# Nanobody swaps against the DRBM domain of mouse Ribonuclease 3

Target, the DRBM domain of Ribonuclease 3 from Mus musculus: DPKSQLQQCCLTLRTEGKEPDIPLYKTLQTVGPSHARTYTVAVYFKGERIGCGKGPSIQQAEMGAAMDALEKYNF

Starting nanobody, numbered sequentially along the chain: QWQLVESGGGLVQAGGSLRLSCTASGFPFSIYYMGWYRQTAGNEREWVAFIFDNGITLYADSVKGRFTISRDNAKNTVYLQMNSLKPEDTAVYYCAARGDTEPEPSWGQGTPVTVSS

Backbone model:
């Protein structure tokens, strides 16, 4: 899945033998009625936003954010 | 309320071995990244090893080949097998847990390890 792929890509950018950086997900916004919520999630790497996604659940929005990051960057 | 409890530290002669344990409660252990750090007086905490939720392990250069991190999700426990210990491995060893939605790790209280020559 995209989250696992992004994690693996971020690990290839590490300096071997040094503490790895991992992608971190943060929910930025939740909108809509309780039965039709839309979540917006950003993913950060080394403190910088590298992707953003939306979805009907936090998990789906996280997957979208990871996919956005993978498409934007040469990982 | 999360909790991490380290054990297994002590005094050992150089060349010896120790196995540290860290038992977790109060969070979904199996989806968390687990790690070990160590700290000597007057210095910053130094990363030692990580084990990811998918089982991938990573090691600092200073311990690679001598230390092995592992996890047992059924027991909510992460281990650090420390072999071929050197006096420079003397430190307080801390267990750490981190989820991918949490910017700060959770820390244990630490278990002291002393390696004598």
């Amino acid at each position: 899945d995209p989250k696992s792929q992004l994690q693996q890509c971020c690990l290839t950018l590490r300096t071997e033998g040094k503490e790895p950086d991992i992608p971190l997900y943060k929910t930025l916004q939740t909108v809509g009625p309780s039965h039709a919520r839309t979540y917006t999630v950003a993913v950060y790497f080394k403190g910088e936003r590298i992707g953003c996604g939306k979805g009907p659940s936090i998990q789906q929005a996280e997957m979208g954010a990871a996919m956005d990051a993978l498409e934007k960057y040469n990982f | 309320q999360w909790q991490l409890v380290e054990s297994g530290g002590g005094l050992v002669q150089a060349g010896g071995s120790l196995r540290l344990s860290c038992t977790a409660s109060g969070f979904p252990f199996s989806i968390y990244y687990m790690g070990w750090y160590r700290q000597t007086a007057g210095n910053e905490r130094e990363w030692v090893a990580f084990i990811f939720d998918n089982g991938i392990t990573l090691y600092a250069d200073s311990v690679k080949g001598r230390f092995t991190i592992s996890r047992d999700n059924a027991k909510n426990t992460v281990y650090l097998q420390m072999n071929s210990l050197k006096p420079e491995d003397t430190a307080v060893y801390y267990c750490a847990a981190r989820g991918d939605t949490e910017p700060e790790p959770s820390w244990g209280q630490g278990t002291p390890v002393t390696v004598s020559s």

All structures and binding outcomes described here were computed, and none was measured.

## Asp100Val

Swapping Asp100 for valine in CDR3 of the starting nanobody, the initial template, was predicted to be severely damaging. The aspartate had formed a salt bridge with target Lys3 and rested against target Tyr25, with which it shared a backbone hydrogen bond. The mutant could not be placed reliably on the target. Valine has the same backbone groups, so its lack of charge or its branched shape probably disturbed this attachment.

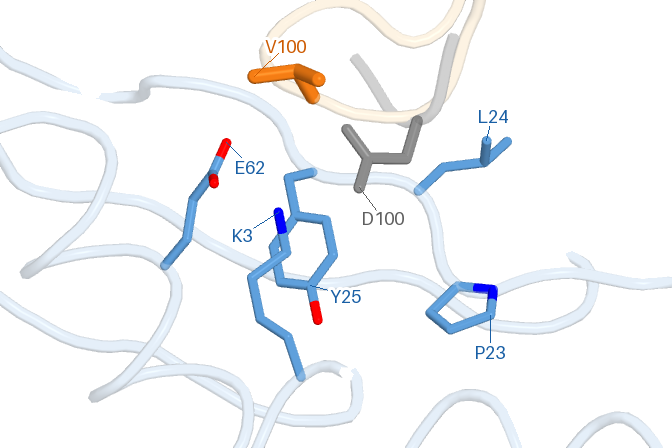
Asp100Val, with the old side chain in gray, the new one in orange and target residues, including Lys3 and Tyr25, in blue. Only one of the repeated predictions is pictured each time, with dashes for its possible hydrogen bonds; some don't hold up in repeat predictions, and the text doesn't count them.

## Leu58Asp

The CDR2 mutant Leu58Asp scored far below the template. Leucine had lain against target Arg14 and Pro20, whereas aspartate gave no dependable model of the complex. Although an acid might seem a natural partner for arginine, stripping water from a charged group beside the proline ring may have cost too much.

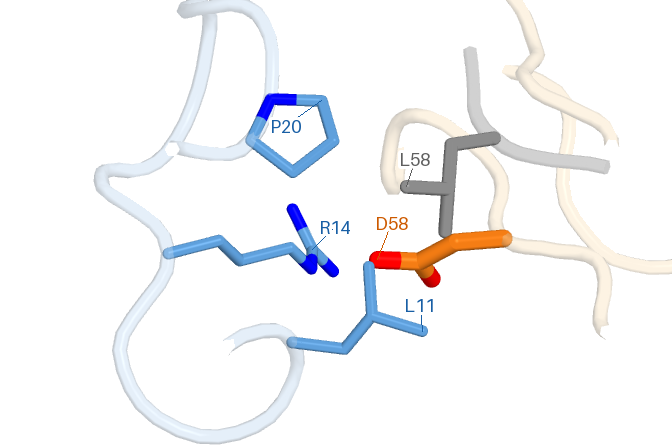
Leu58Asp beside target Leu11, Arg14 and Pro20.

## Arg98Thr

Arg98Thr, in CDR3, made a much poorer predicted binder. Arg98 had leaned on target Ile22, and no convincing bound arrangement emerged without it. Threonine may have been too short to stand in for arginine, or may have changed how the loop sat.

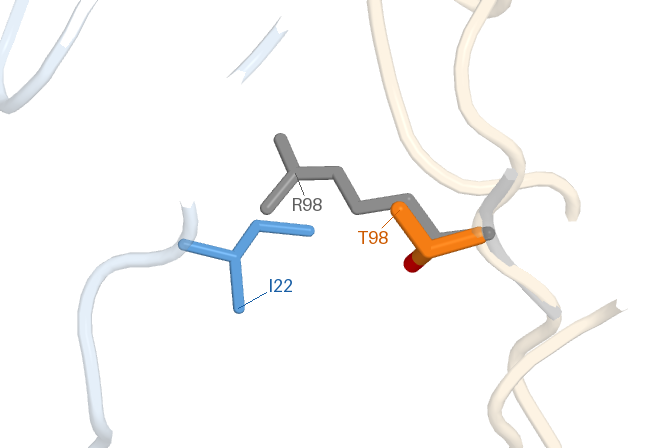
Arg98Thr near target Ile22, with the mutant overlaid on the template's pose.

## Leu58Asn and Asp100Glu

Together, Leu58Asn and Asp100Glu were predicted to be advantageous, and this mutant became the template. Asn58 kept the packing against target Arg14 and Pro20 while adding hydrogen bonds to Arg14 and the backbone of Thr15. A neutral amide can both donate and accept such bonds, which plausibly suited this target loop. Glu100 held on to target Tyr25 as aspartate had, but lacked the Lys3 salt bridge in this model.

Nearby, binder Phe52 exchanged target Gln7 and Ile22 for Arg14. Binder Trp47 gained target Gly17, and target Ile22 met binder Phe50 while losing Arg98. Neither swap was tested alone, so the credit could not be divided.

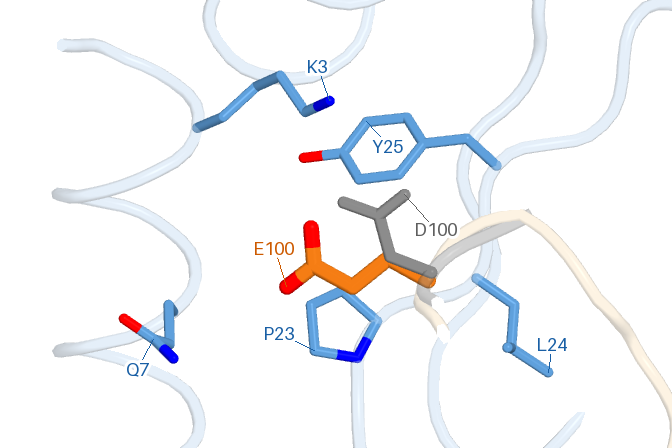
Asp100Glu with target Lys3, Gln7 and Tyr25.

## Thr101Val

With Thr101Val in CDR3, the nanobody was predicted to bind far more weakly. Threonine had only grazed target Tyr25 and Glu62, and valine grazed Tyr25 alone. Contacts even appeared elsewhere, including a salt bridge from binder Glu100 to target Lys3, so the contacts did not explain the drop. Because valine is nearly the same shape, with a methyl replacing the hydroxyl, polarity may have mattered here.

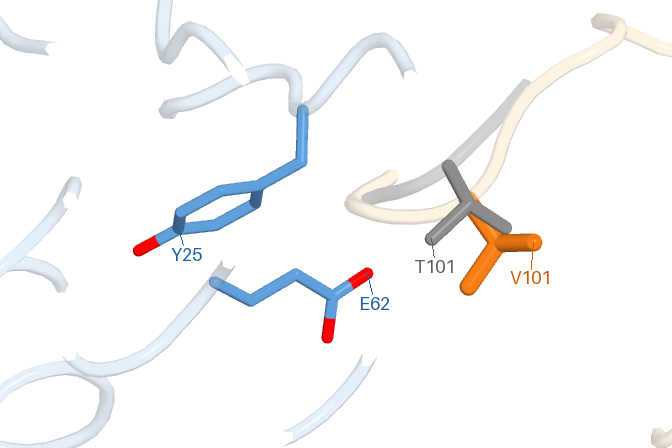
Thr101Val next to target Tyr25 and Glu62.

## Phe52Leu, Ile56Thr, Asn58Val and Tyr59Leu

The CDR2 swaps Phe52Leu, Ile56Thr, Asn58Val and Tyr59Leu jointly scored far below the template. Leu52 kept target Leu11 and reached Gln7 but gave up Arg14 and Pro20, while Thr56 lost isoleucine's contact with Leu11. Val58 still met target Arg14, without the amide's hydrogen bonds, and Leu59 lacked the backbone bond to target Gly17. The grip on the target loop appeared to loosen broadly, with no single swap identifiable as the cause.

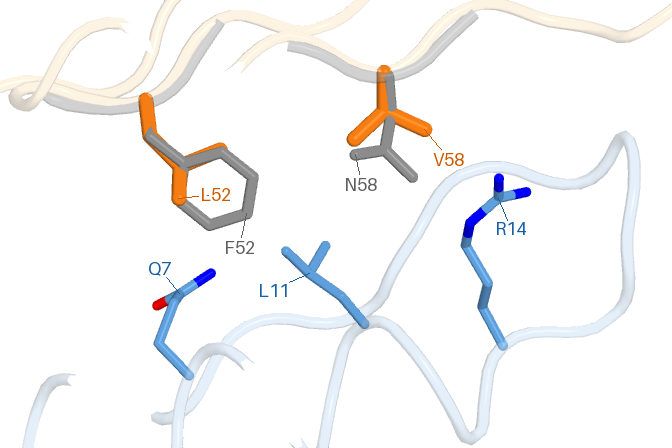
Asn58Val and Phe52Leu near target Gln7, Leu11 and Arg14, with the template overlaid on the mutant's pose.

## Gly99Arg

Gly99Arg produced a poorer predicted binder than the template. Like glycine, the arginine in CDR3 only brushed target Ile22 and Leu24. Binder Arg98 and Glu100 gained packing against target Ile22 and Pro23, respectively, while binder Phe52 lost target Arg14. The added bulk and charge found no firm partner, though these small shifts gave no clear reason for the decline.

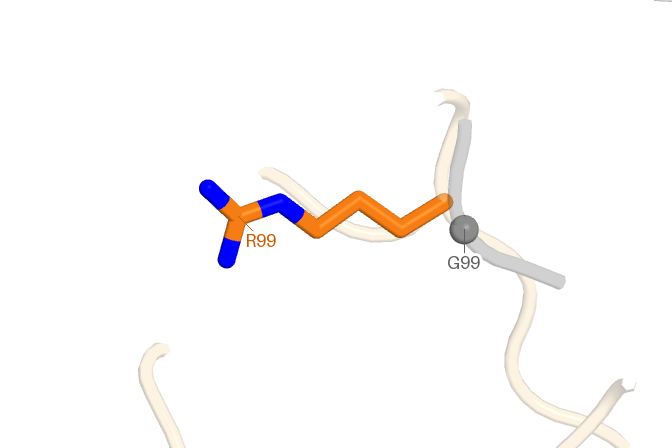
Gly99Arg, with no target residue near enough to be drawn.

## Tyr33Phe and Pro103Phe

Pairing Tyr33Phe in CDR1 with Pro103Phe in CDR3 was predicted to be highly damaging. Tyr33 had hydrogen-bonded to target Gln7 and packed against Ile22, while Pro103 had scarcely reached target Leu24. The mutant had no trustworthy docked position. The missing hydroxyl, the exchange of a rigid proline for a bulky aromatic, or both could have been responsible.

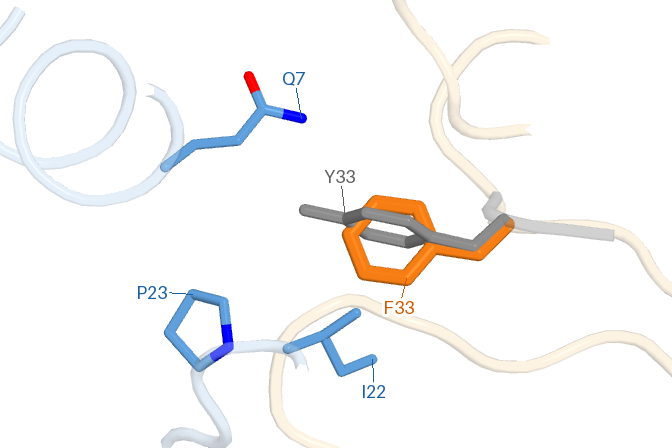
Tyr33Phe superimposed on the template's pose, beside target Gln7, Ile22 and Pro23.

## Asn58Leu, Gly99Leu, Glu100Asp and Thr101Ser

A mutant carrying Asn58Leu, Gly99Leu, Glu100Asp and Thr101Ser was predicted to bind much more weakly. Restoring the starting residues at 58 and 100 recovered the salt bridge to target Lys3 but removed the hydrogen bonds to target Arg14 and Thr15. Binder Leu99 and Ser101 made only glancing contacts, like their predecessors. The salt bridge evidently could not offset the combined changes.

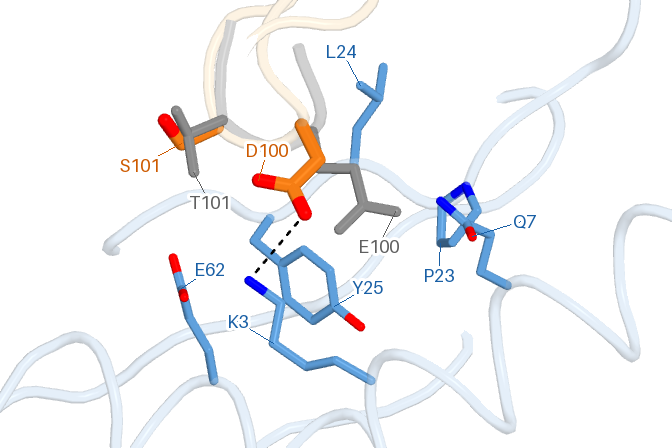
Glu100Asp and Thr101Ser with target Lys3, Tyr25 and Glu62.

## Tyr33Asn, Asp53Ser, Asn58Leu and Glu100Asp

Combining Tyr33Asn, Asp53Ser, Asn58Leu and Glu100Asp gave a mutant that scored below the template. The shorter Asn33 hardly reached target Gln7 and Ile22, and Ser53 lost aspartate's hydrogen bond to Gln7. Asp100 again paired with target Lys3, but Leu58 could not replace asparagine's hydrogen bonds, and binder Tyr59 lost its backbone bond to target Gly17. The thinner polar network was a plausible cause.

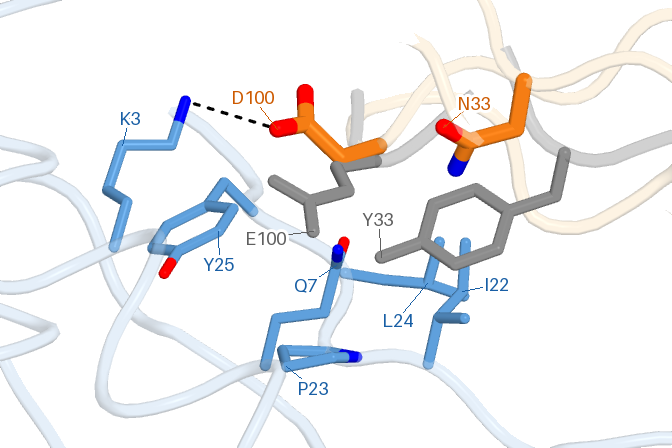
Glu100Asp and Tyr33Asn among target Lys3, Gln7, Ile22 and Tyr25.

## Asn58Ser

On its own, Asn58Ser was predicted to be damaging. Serine only skimmed target Arg14, Lys18 and Pro20, without asparagine's hydrogen bonds. Binder Phe52 also lost target Arg14, and binder Tyr59 lost its bond to target Gly17. This isolated swap suggested that position 58 needed enough reach to engage the loop, and that polarity alone was insufficient.

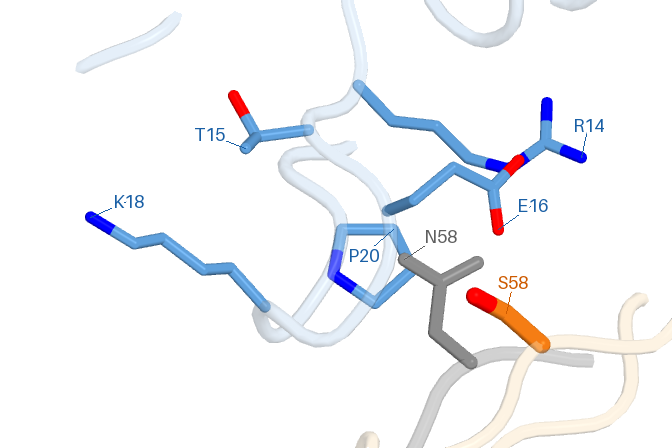
Asn58Ser facing target Arg14, Thr15, Lys18 and Pro20.

## Tyr59Phe and Thr101Ile

The Tyr59Phe and Thr101Ile mutant was a far poorer predicted binder. Tyr59 had bonded through its backbone to target Gly17, and Thr101 had sat at the fringe of target Tyr25 and Glu62. No reliable complex was obtained once both hydroxyls were gone. The result echoed Thr101Val, although a contribution from Phe59 could not be excluded.

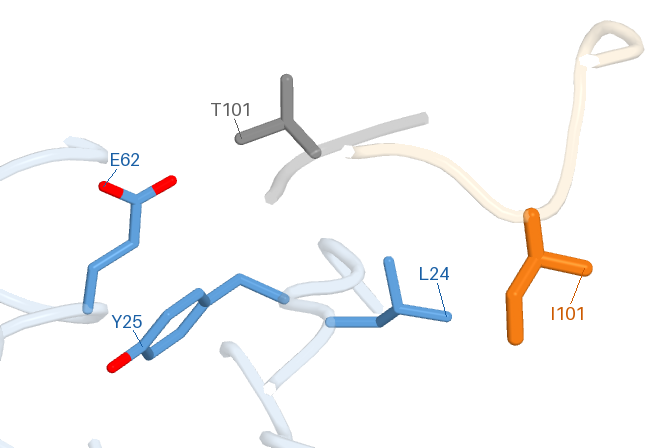
Thr101Ile placed on the template's pose, near target Leu24, Tyr25 and Glu62.

## Tyr33Arg, Phe52Met, Tyr59Thr and Arg98Lys

Introduced together, Tyr33Arg, Phe52Met, Tyr59Thr and Arg98Lys scored far below the template. Among the template's contacts, Tyr33 had engaged target Gln7 and Ile22, Phe52 had covered target Leu11, Arg14 and Pro20, and Arg98 had formed a salt bridge with target Glu19. The mutant's placement was too uncertain to assign contacts. Lysine preserved the charge at 98, but removing several aromatic rings at once may have spoiled the fit.

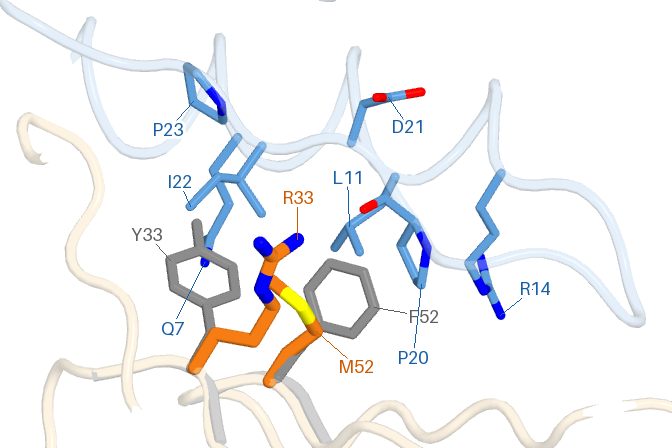
Phe52Met and Tyr33Arg overlaid on the template's pose, with target Gln7, Leu11, Pro20 and Ile22.

## Tyr33Arg, Phe52Pro, Tyr59Phe and Glu102Arg

Much weaker binding was predicted for the combination of Tyr33Arg, Phe52Pro, Tyr59Phe and Glu102Arg. The rings at 33 and 52 had supplied packing, whereas Glu102 had only brushed target Leu24. The mutant found no well-defined position on the target. Proline could have distorted CDR2, and the extra positive charge may have been unfavorable, but these effects were not separated.

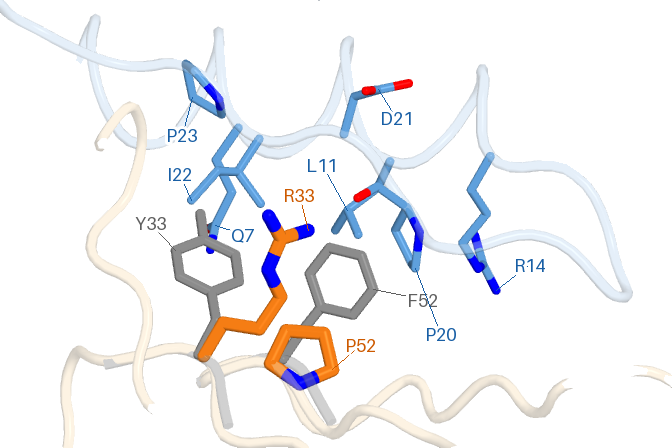
Tyr33Arg and Phe52Pro set onto the template's pose, beside target Gln7, Leu11, Arg14 and Ile22.

## Phe52Gln and Asn58Tyr

Phe52Gln with Asn58Tyr was predicted to be strongly damaging. Both original residues had pressed against target Arg14 and Pro20, and their replacement left no credible model of the complex. Glutamine offered less nonpolar surface for target Leu11, while tyrosine may have been too large for the space asparagine had occupied.

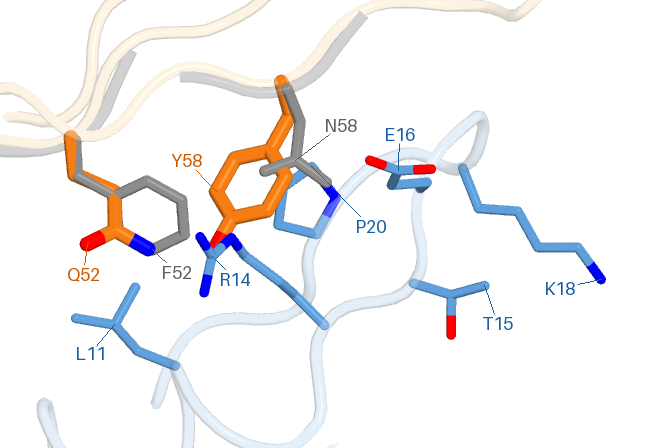
Asn58Tyr and Phe52Gln superimposed on the template's pose, near target Leu11, Arg14, Thr15 and Pro20.

## Tyr33His

The Tyr33His mutant was predicted to bind more tightly and became the template. Histidine retained the packing against target Ile22 but dropped the hydrogen bond to Gln7, which was therefore dispensable in this setting. Binder Asn58 gained a hydrogen bond to the backbone of target Lys18, and binder Phe50 lost target Ile22. The smaller ring may have let the nanobody settle more comfortably against the loop.

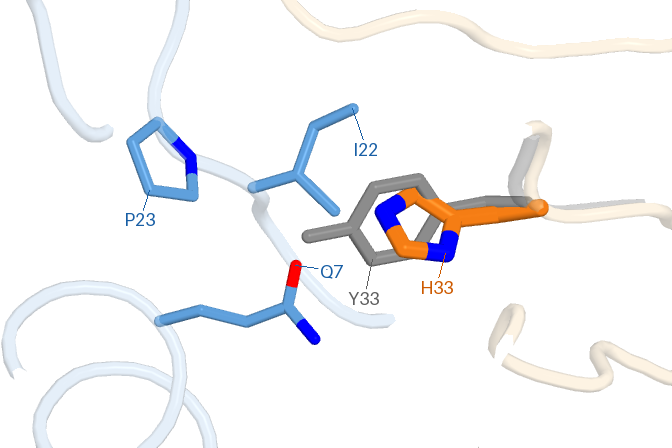
Tyr33His alongside target Gln7, Ile22 and Pro23.

## Pro28Thr, Phe52Tyr, Gly99His and Pro103Ile

Adding Pro28Thr, Phe52Tyr, Gly99His and Pro103Ile yielded a better predicted binder, and all four swaps entered the template. In the His33 template, Phe52 had packed against target Leu11 and Pro20. Tyr52 covered these and Arg14 too, while binder Asn58 lost its Arg14 contacts.

Thr28 made no consistent contact, His99 only grazed target Ile22 and Leu24, and Ile103 lightly touched target Leu24, Tyr25 and Lys26. Aromatic rings often pack well against arginine, making Tyr52 a plausible contributor, but no mutant isolated it.

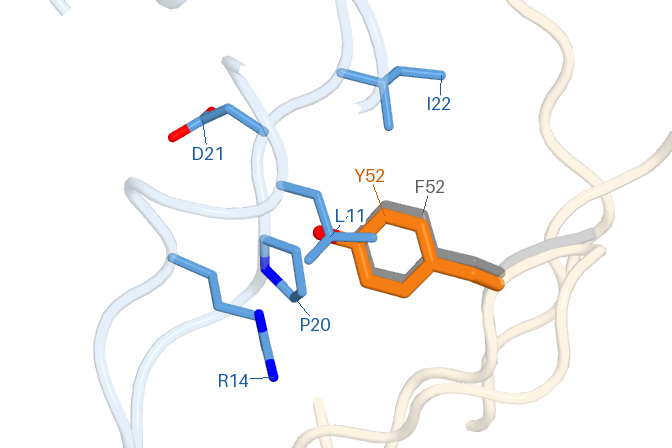
Phe52Tyr with target Leu11, Arg14 and Pro20.

## Tyr52Gln, Asn58Ser, Arg98Lys and Glu100Arg

The mutant with Tyr52Gln, Asn58Ser, Arg98Lys and Glu100Arg scored far below the template. In that template, Arg98 and Glu100 had formed salt bridges with target Glu19 and Lys3, respectively. The mutant could not be positioned with confidence. Arg100 might have repelled Lys3, but losing the ring at 52, shortening residue 58 or altering residue 98 could also have contributed.

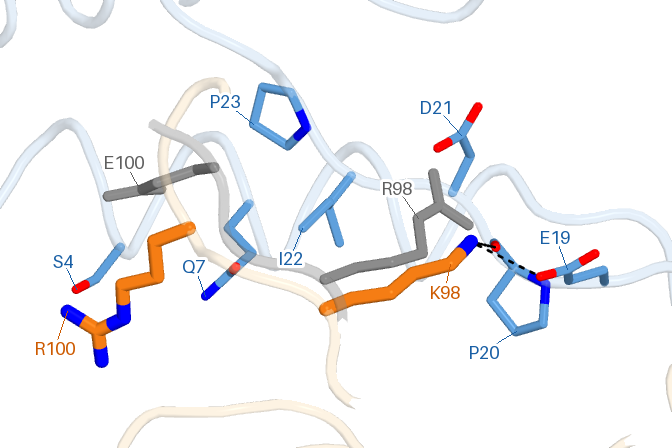
Glu100Arg and Arg98Lys near target Gln7, Glu19 and Ile22.

## The resulting nanobody and what the predictions favored

The best design carried Pro28Thr, Tyr33His, Phe52Tyr, Leu58Asn, Gly99His, Asp100Glu and Pro103Ile. It was a far better predicted binder than the starting nanobody, and its interface was modelled with confidence.

Final sequence: QWQLVESGGGLVQAGGSLRLSCTASGFTFSIYHMGWYRQTAGNEREWVAFIYDNGITNYADSVKGRFTISRDNAKNTVYLQMNSLKPEDTAVYYCAARHETEIEPSWGQGTPVTVSS

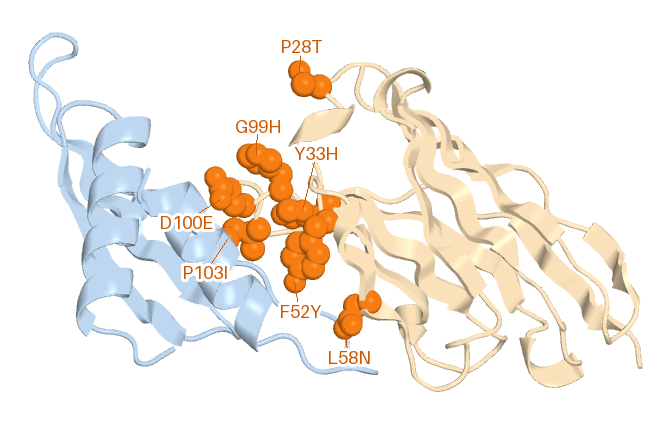
The whole final complex, with the target in pale blue, the nanobody in pale orange and side chains that differ from the start as orange spheres.

The predictions favored aromatic packing and backbone hydrogen bonds around the target loop from Arg14 to Pro23. Binder Trp47, Phe50 and Tyr52 gathered around target Pro20, Tyr52 and Ile56 covered target Leu11, and the compact ring of His33 met target Ile22. Position 58 did best with a neutral amide long enough to reach the target backbone, beside the backbone bond from binder Tyr59 to target Gly17.

Complementary charges completed the modelled interface. Binder Arg98 paired with target Glu19, which also hydrogen-bonded to binder Tyr37, and binder Lys64 paired with target Glu16. An acidic residue at 100 lay against target Tyr25 and could reach Lys3, although that salt bridge did not by itself mark a better design.

Single swaps argued against aspartate or serine at 58, threonine at 98, arginine at 99, and valine at 100 or 101. Nonaromatic residues at 33 and 52 also fared poorly, though only in combinations. The predictions favored keeping rings at those positions and threonine at 101, despite how little that threonine touched the target.